The starting design was a minibinder of 85 residues and four helices, lying against its target, a tail fiber assembly protein.

Target sequence: MKNYIFCDQNDKYSPAVLNSFYRVADKADYEKAGTWPDKFVEVTDDEFAEFTGTAPVGKVLVSAAGKPEWIDIPAPTHDVLVSLAEQNRQSLIDSATRSISIIQLKLQAGRNLTDSEKQQLNVTLDYIDALDAIDAASAPDINWPTPPVV

Starting design: MNPLEILVRVLFGAGLGGLAWYYSQLARRAEERGEEVTSEQVLSMVRRMLELQGYAEEKVQRVVNAVRKAIKVEEEIARKRAERQ

This is the structural model for those sequences.
């Protein structure tokens, strides 16, 4: 038995986990968790290192005849990328807005904010402003601002 | 395997290849910038994105639960592996 396996579709999860690698030394722990795959191929140490490392530029990991392979795949169309970028922007705005909801309530109640709360509010509002300024039509070449650290 | 990579693989398994592609690009960019994405951030992002795309709550919860389970399993096993070294 080689040290590693590759599983193209692990049906121990629902939905299944695709294109995953497992260490044989961890088999007993995966079996205890109920997630050791039923079907797999053994892979060499070099294959494991290659396919679990950083993907080559422009490649994605797929399975071909049950084995791991890097392939070029076409990016989604520009319209799809724009739609996904618009949705991601809205998701980030919603999350950031929720993160300051208590601060907003304190201000509405006429309470003073601590210095930490003032900083959190301002950093979060700057982040939201940066998100609002993003041009989704520039997808996929969008520089997403870094979410504030709480 | 980090939480964002796990998300990509579950999304492919759920037939959500467009989202899987999108999150794979985010994972590559985060790695290039040396940014960490926590499991909590991944779960919040995918739940909200699926909701915005109009998926039924049952499907949203199934995908989120599979991602959560896979992340938890991988984290626990990595911890046990480190204890054996």
């Amino acid at each position: 038995m080689k040290n590693y396996i590759f599983c193209d579709q692990n049906d121990k999860y629902s939905p299944a986990v695709l294109n995953s690698f497992y260490r044989v030394a961890d088999k007993a722990d995966y079996e205890k968790a109920g997630t050791w795959p039923d079907k797999f191929v053994e892979v060499t140490d070099d294959e494991f290192a290659e396919f679990t490392g950083t993907a080559p530029v422009g490649k994605v990991l797929v399975s071909a005849a049950g084995k791991p392979e890097w392939i070029d795949i076409p990016a989604p169309t520009h319209d799809v990328l724009v739609s996904l970028a618009e949705q991601n922007r809205q998701s980030l705005i919603d999350s950031a807005t929720r993160s300051i909801s208590i601060i907003q309530l304190k201000l509405q109640a006429g309470r003073n904010l601590t210095d930490s709360e003032k900083q959190q509010l301002n950093v979060t509002l700057d982040y939201i402003d940066a998100l609002d300024a993003i041009d989704a039509a520039s997808a996929p070449d969008i520089n997403w601002p870094t979410p504030p650290v709480v | 395997m980090n939480p964002l990579e796990i998300l990509v693989r579950v999304l492919f398994g759920a037939g959500l290849g467009g989202l899987a592609w999108y999150y794979s690009q985010l994972a590559r960019r985060a790695e290039e910038r040396g940014e960490e994405v926590t499991s909590e951030q991944v779960l919040s992002m995918v739940r909200r994105m699926l909701e915005l795309q109009g998926y039924a709550e049952e499907k949203v919860q199934r995908v989120v639960n599979a991602v959560r389970k896979a992340i938890k399993v991988e984290e626990e096993i990595a911890r046990k592996r480190a204890e054996r070294q």

In the first helix, the binder's Arg9 paired backbone to backbone with the target's Leu18, while Phe12 and Ala14 rested on the same target loop. The second and third helices reached toward the target's long helix, around Leu84 and Gln87. The fourth lay across the target's Tyr13 and Tyr30 and ended in arginines that formed salt bridges with Asp26 and Asp29. All the structures and binding effects here came from computation, not from measurement.

The first design, G17Y + R48D, ranked lower than the start. In the binder's third helix, Arg48 had formed a salt bridge with the target's Asp94. Aspartate put a like charge beside that residue, although it found a new partner in the target's Arg98. Position 17, in the second helix, made no lasting contact as glycine or tyrosine. Repulsion may have contributed, but the mutations were not tested separately. The start remained the running best.

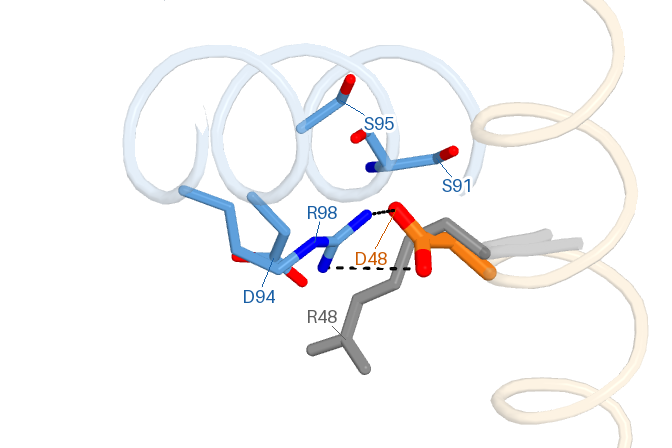
R48D near the target's Ser91, Asp94, Ser95 and Arg98, with the old side chain in gray, the new one in orange and target residues in blue. Only one of the repeated predictions is pictured each time, with dashes for its possible hydrogen bonds; the text counts only contacts that most of the models share.

F12H + K80L was expected to reduce affinity sharply and was dropped. The binder's Phe12 had covered the target's Leu18, and Lys80, in the fourth helix, had paired with the target's Asp29. Histidine made a hydrophobic contact more polar, while leucine removed a charge. The variant could not be placed on the target with confidence, so neither its new contacts nor the responsible mutation could be identified.

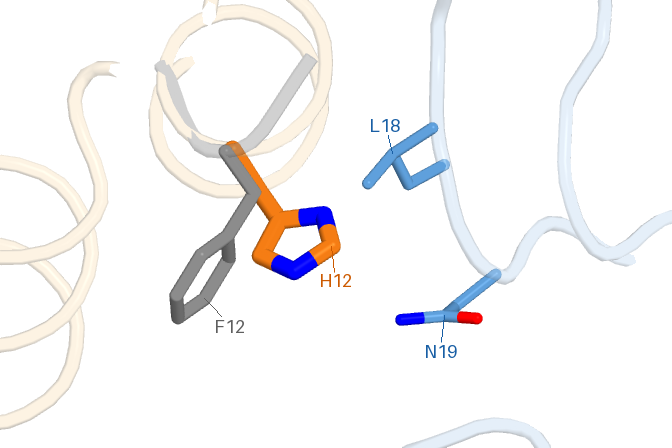
F12H beside the target's Leu18 and Asn19, with the variant laid onto the earlier design's pose.

Q25E ranked higher and became the running best. Gln25, in the binder's second helix, had no persistent contact, and glutamate only grazed the target's Ile73, which hardly explained the gain. The differences lay elsewhere: the binder's Arg28 now rested on the target's Ala55, Leu52 met Glu86, and Gln53 hydrogen-bonded to the backbone of Asp79. The new charge may have acted indirectly, by changing how the helices were seated.

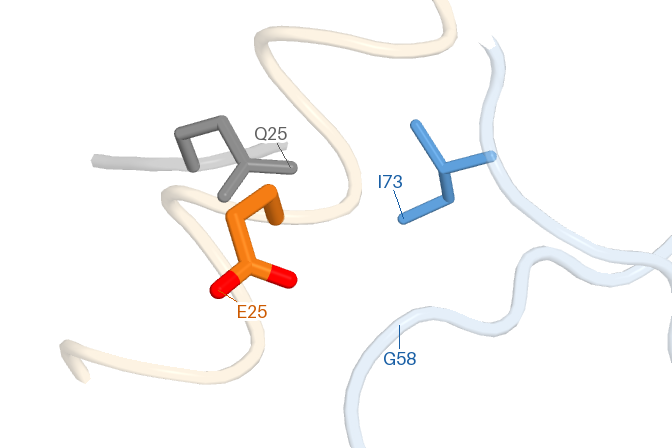
Q25E with the target's Gly58 and Ile73.

With M49Y + L52H, the design ranked lower, and both mutations were discarded. In the running best, these third-helix residues lay along the target's long helix, Met49 against Ser83 and Leu84, and Leu52 against Ser83, Glu86 and Gln87. Neither replacement held a contact. The binder shifted, and its Phe12, Ala14 and Arg28 lost packing too. Rigid rings probably fitted this surface less well than aliphatic chains, though either could have been responsible.

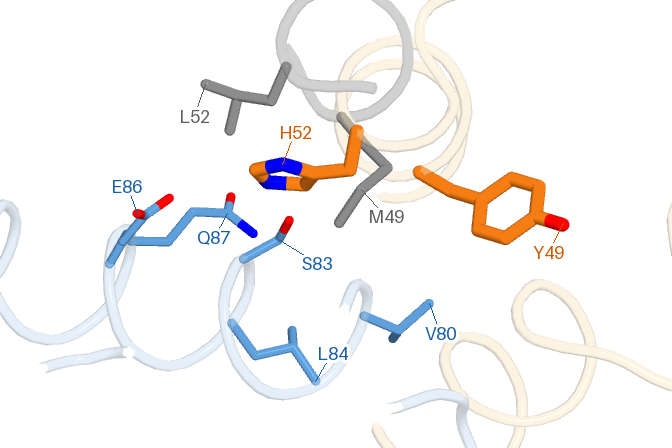
M49Y and L52H opposite the target's Val80, Ser83, Leu84, Glu86 and Gln87.

E5R + W21Y was expected to enhance affinity, and both mutations joined Q25E in the running best. Glu5, in the binder's first helix, had made no regular contact, whereas arginine hydrogen-bonded to the backbone of the target's Thr52 and Gly53. Its long side chain can donate to backbone carbonyls, as glutamate cannot. In the second helix, Tyr21 kept tryptophan's packing on the target's Val60 and Pro74. The new bonds offered a plausible explanation, despite some losses at the binder's Arg9 and Glu31, but neither mutation was isolated.

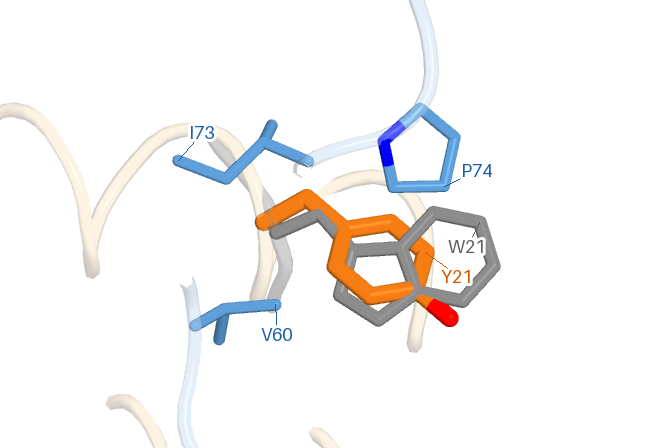
W21Y against the target's Val60, Ile73 and Pro74.

R9N ranked about level with the running best and was not kept. The binder's Arg9 had lain across the target's Val17, Leu18 and Ser20. The shorter asparagine packed only on Leu18, but preserved the backbone pairing and added a hydrogen bond to that residue's backbone. Arginine's length and charge therefore appeared dispensable.

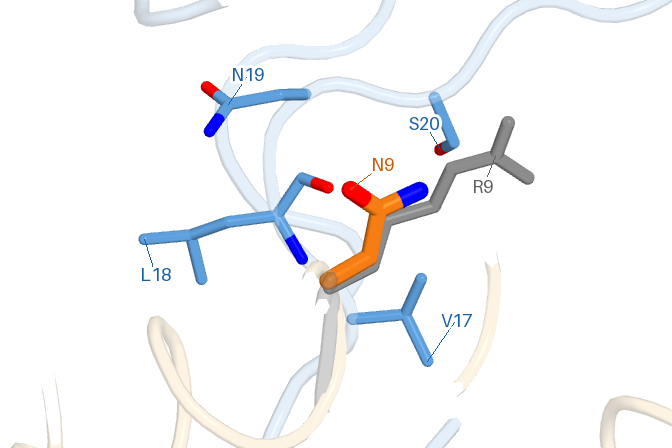
R9N beside the target's Val17, Leu18, Asn19 and Ser20.

G18P + Q53M also left the ranking essentially unchanged. At the binder's position 18, in the second helix, proline reached the target's Thr77 where glycine had held no contact. In the third helix, Gln53 had hydrogen-bonded to the target's Ser83 and the backbone of Asp79, whereas methionine simply leaned on Asp79. New packing may have offset lost hydrogen bonds, and neither mutation was retained.

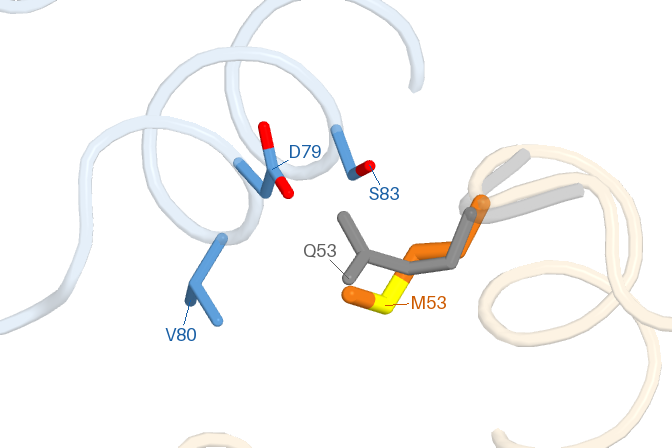
Q53M near the target's Asp79, Val80 and Ser83.

For R9N + T38S, no real change in affinity was expected. The binder's Asn9 again gave up the target's Val17 and Ser20 while holding on to Leu18. Position 38, in a binder loop, had no stable target contact with either side chain, so losing a methyl group there offered little to the interface. The running best stood.

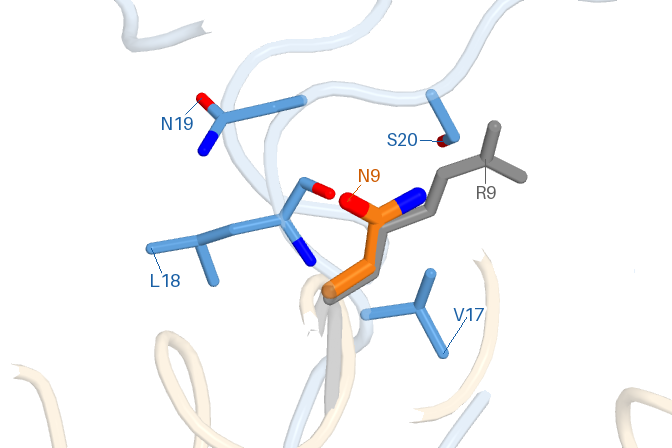
R9N with the target's stretch from Val17 to Ser20.

R9L ranked far lower and was rejected. Leucine packed on the target's Asn19, and arginine's backbone pairing with Leu18 disappeared. The disruption spread: the binder's Phe12 moved from the target's Leu18 to Val62, Ala14 left Pro15, and Tyr21 left Val60. Leucine has the same backbone groups as arginine and asparagine, so the likely problem was a purely hydrophobic side chain favoring a different placement against this loop.

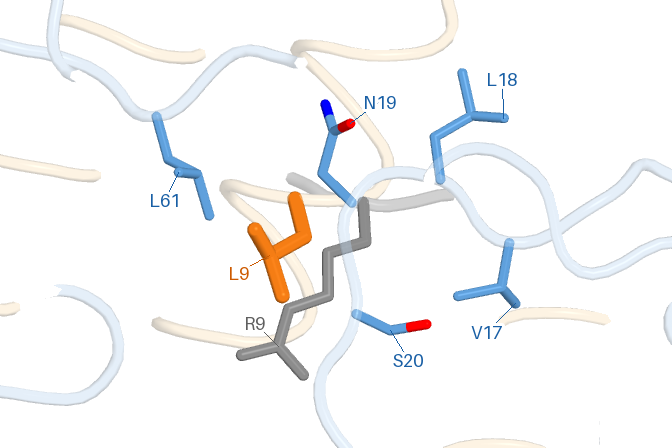
R9L among the target's Val17, Leu18, Asn19, Ser20 and Leu61.

The combination R9N + A70V ranked much as the running best did, and was set aside. The binder's Asn9 maintained the backbone pairing with the target's Leu18. In the fourth helix, Val70 touched the target's Tyr13 just as alanine had. Further along, the binder's Val73 lost the target's Tyr30 and Ala33, while Lys80 came to rest on Asp29, suggesting a small readjustment of that helix.

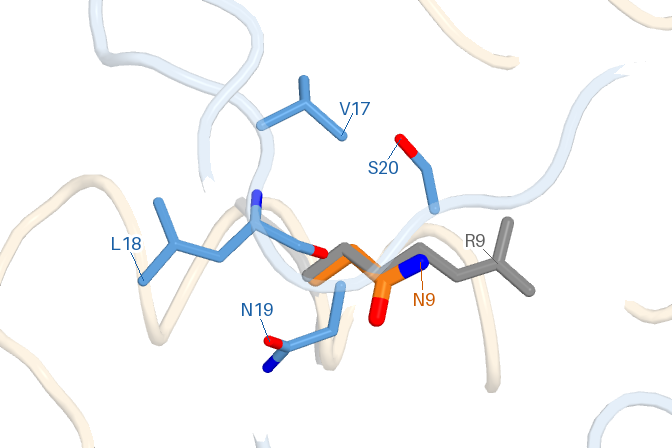
R9N next to the target's Val17, Leu18, Asn19 and Ser20.

R9N + V67A made no appreciable difference to the ranking either. Asparagine once more stayed paired with the target's Leu18, and the binder's fourth-helix position 67 held no contact as valine or alanine. The binder's Arg5 traded the backbone of the target's Thr52 for that of Phe51, a hint that it could use neighboring acceptors. Neither mutation went forward.

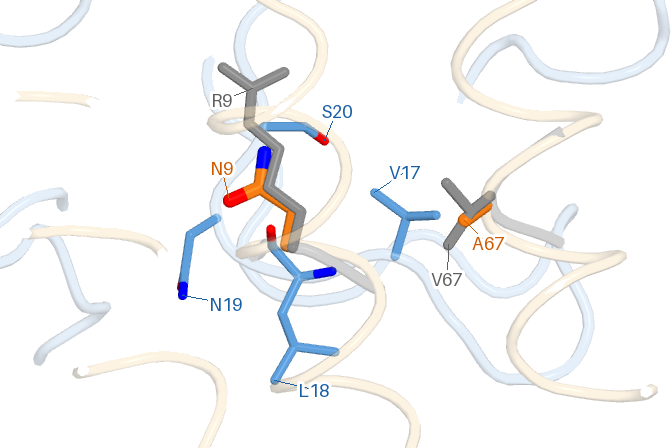
R9N and V67A, with the target's Val17 through Ser20.

Y21F + R84F was expected to leave affinity about where it was, so the running best stayed. The binder's Phe21 packed on the target's Val60 and Pro74 as tyrosine had, suggesting that the ring mattered more than the hydroxyl. At the end of the fourth helix, Phe84 gave up arginine's salt bridges to the target's Asp26 and Asp29 and made no lasting contact. The binder's Lys80 picked up a bridge to Asp29, which may have compensated.

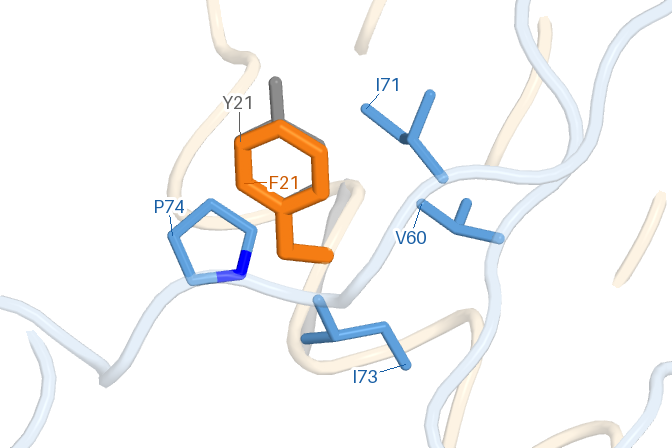
Y21F facing the target's Val60, Ile71, Ile73 and Pro74.

G13I was expected to reduce affinity substantially and was discarded. The binder's Gly13, in the first helix, had just brushed the target's Pro15, Ala16 and Leu18. Isoleucine did pack on Leu18, but the binder's Arg5 lost its bonds to the backbone of the target's Thr52 and Gly53, and Arg9 lost Val17. New contacts, including the binder's Phe12 on the target's Val62 and Ile71, did not make up for this. Glycine probably allowed a close approach that a branched side chain prevented.

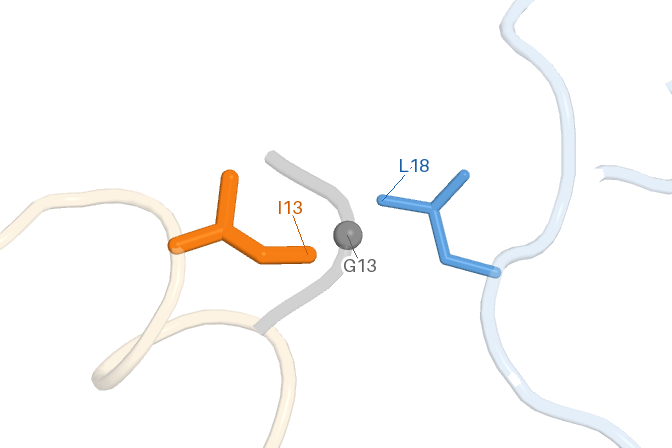
G13I beside the target's Leu18, with the old binder laid onto the new pose.

L26K ranked alongside the running best without replacing it. Neither leucine nor lysine at this position in the binder's second helix engaged the target consistently, which probably explained why a switch from hydrophobic to charged mattered so little.

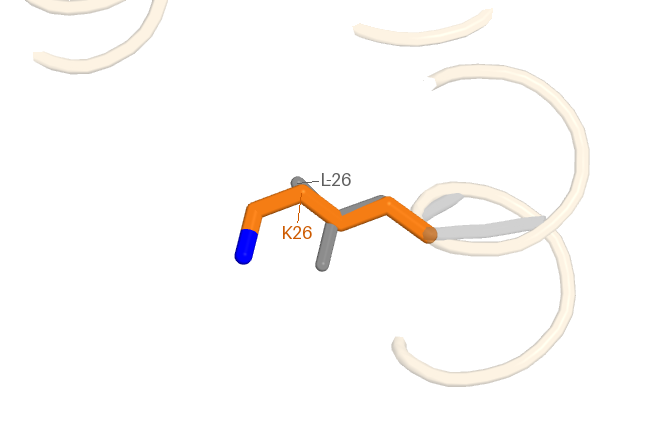
L26K, with no target residue close enough to be drawn.

With M1F + A70V, the ranking again held steady, and nothing was carried forward. The binder's first residue made no sustained contact as methionine or phenylalanine. Its Val70 kept alanine's contact with the target's Tyr13, while Val73 slipped off the target's Ala33, so the extra hydrophobic bulk brought no evident benefit.

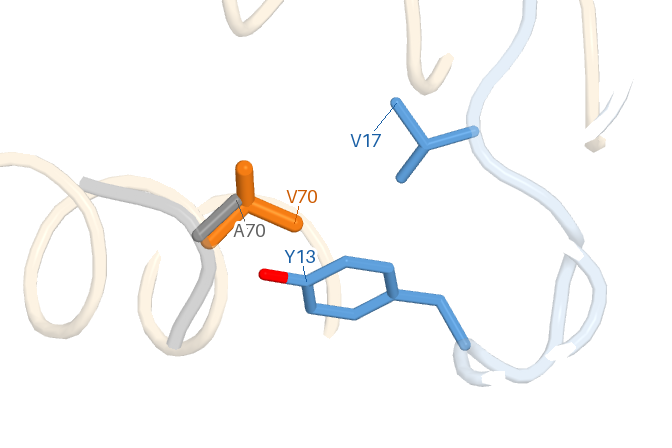
A70V near the target's Tyr13 and Val17.

A70V alone ranked about the same and was not adopted. Valine still lay on the target's Tyr13. The binder's Ala66 gained the target's Pro15 and Lys80 packed on Asp29, but Val73 lost Tyr30 and Ala33. This isolated the effect of the larger side chain, which seemed to redistribute contacts along the fourth helix without a net gain.

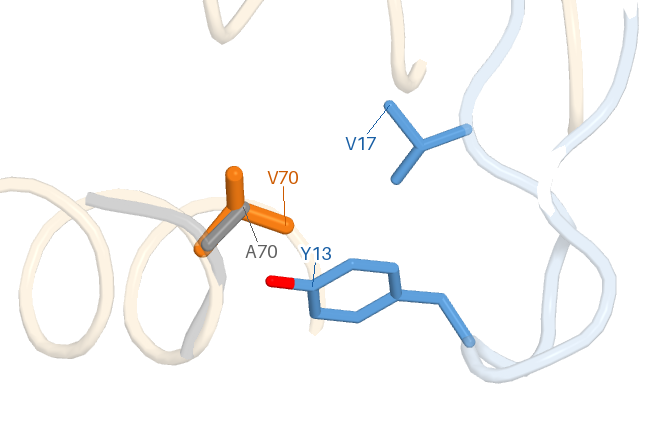
A70V on its own, with the target's Tyr13 and Val17.

No clear change in affinity was expected from R9N + K69E, and the running best was kept. The binder's Asn9 retained its pairing with the target's Leu18. In the fourth helix, Glu69 packed on the target's Tyr13 as lysine had. That contact probably relied on the carbon portion of the side chain, which would explain why reversing the charge was tolerated.

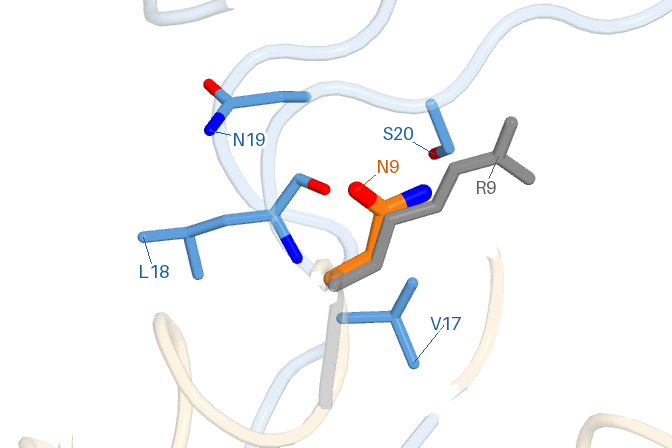
R9N alongside the target's Val17, Leu18, Asn19 and Ser20.

R48E ranked roughly even with the running best and was not taken up. By then the binder's Arg48 lay on the target's Gln87 and Gln90, no longer bridging to Asp94. Glutamate packed on Gln87 and hydrogen-bonded to it. Neutral amides can partner either charge, so the earlier loss with G17Y + R48D did not imply a general need for a positive residue here.

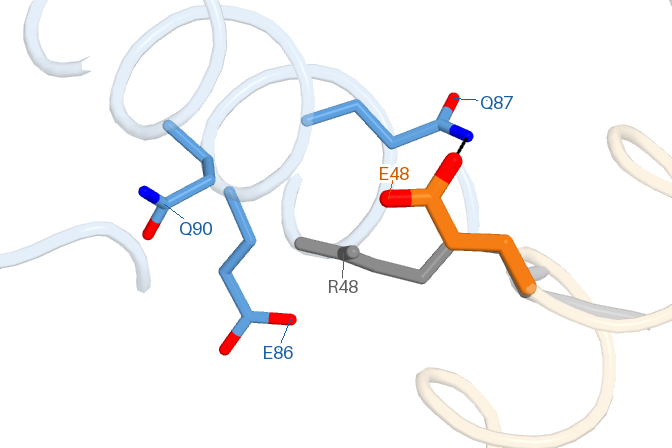
R48E opposite the target's Glu86, Gln87 and Gln90.

The best design overall carried E5R + W21Y + Q25E. It ranked far higher than the start, and its interface was predicted with confidence.

Final design: MNPLRILVRVLFGAGLGGLAYYYSELARRAEERGEEVTSEQVLSMVRRMLELQGYAEEKVQRVVNAVRKAIKVEEEIARKRAERQ

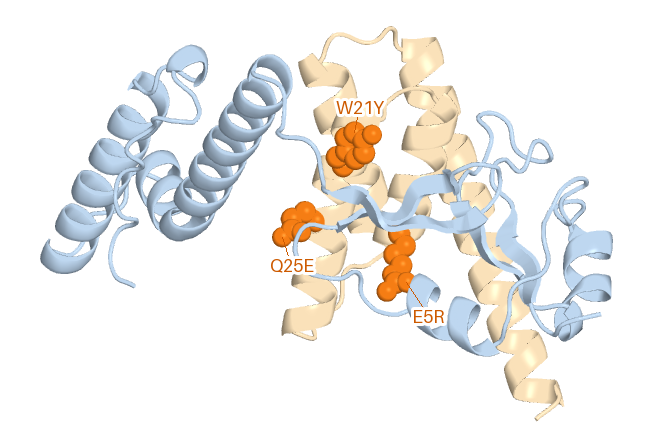
The whole final complex, with the target in pale blue, the binder in pale orange and the side chains that differ from the start as orange spheres.

What the predictions favored most clearly was a first helix seated closely against the target's loop from Pro15 to Leu18. That meant glycine at binder position 13 and a polar residue, arginine or asparagine, at position 9 to preserve the backbone pairing. The best design also had Phe12 covering the target's Leu18 and Arg5 reaching the backbone of Thr52 and Gly53.

In the binder's second helix, the predictions favored glutamate at 25, for reasons that remained unclear, and accepted each aromatic ring tried at 21 over the target's Val60 and Pro74. Aliphatic residues at binder positions 49 and 52 suited the target's long helix. The fourth helix offered alanine or valine at 70 to the target's Tyr13, Ile77 and Glu74 to Tyr30, and basic residues to Asp26 and Asp29, although Arg84 appeared replaceable.

The clearest things to avoid were leucine at binder position 9 and bulk at 13. The pairs F12H + K80L, M49Y + L52H and G17Y + R48D were also disfavored. An added contact was no guarantee of higher predicted affinity when it displaced those already in place.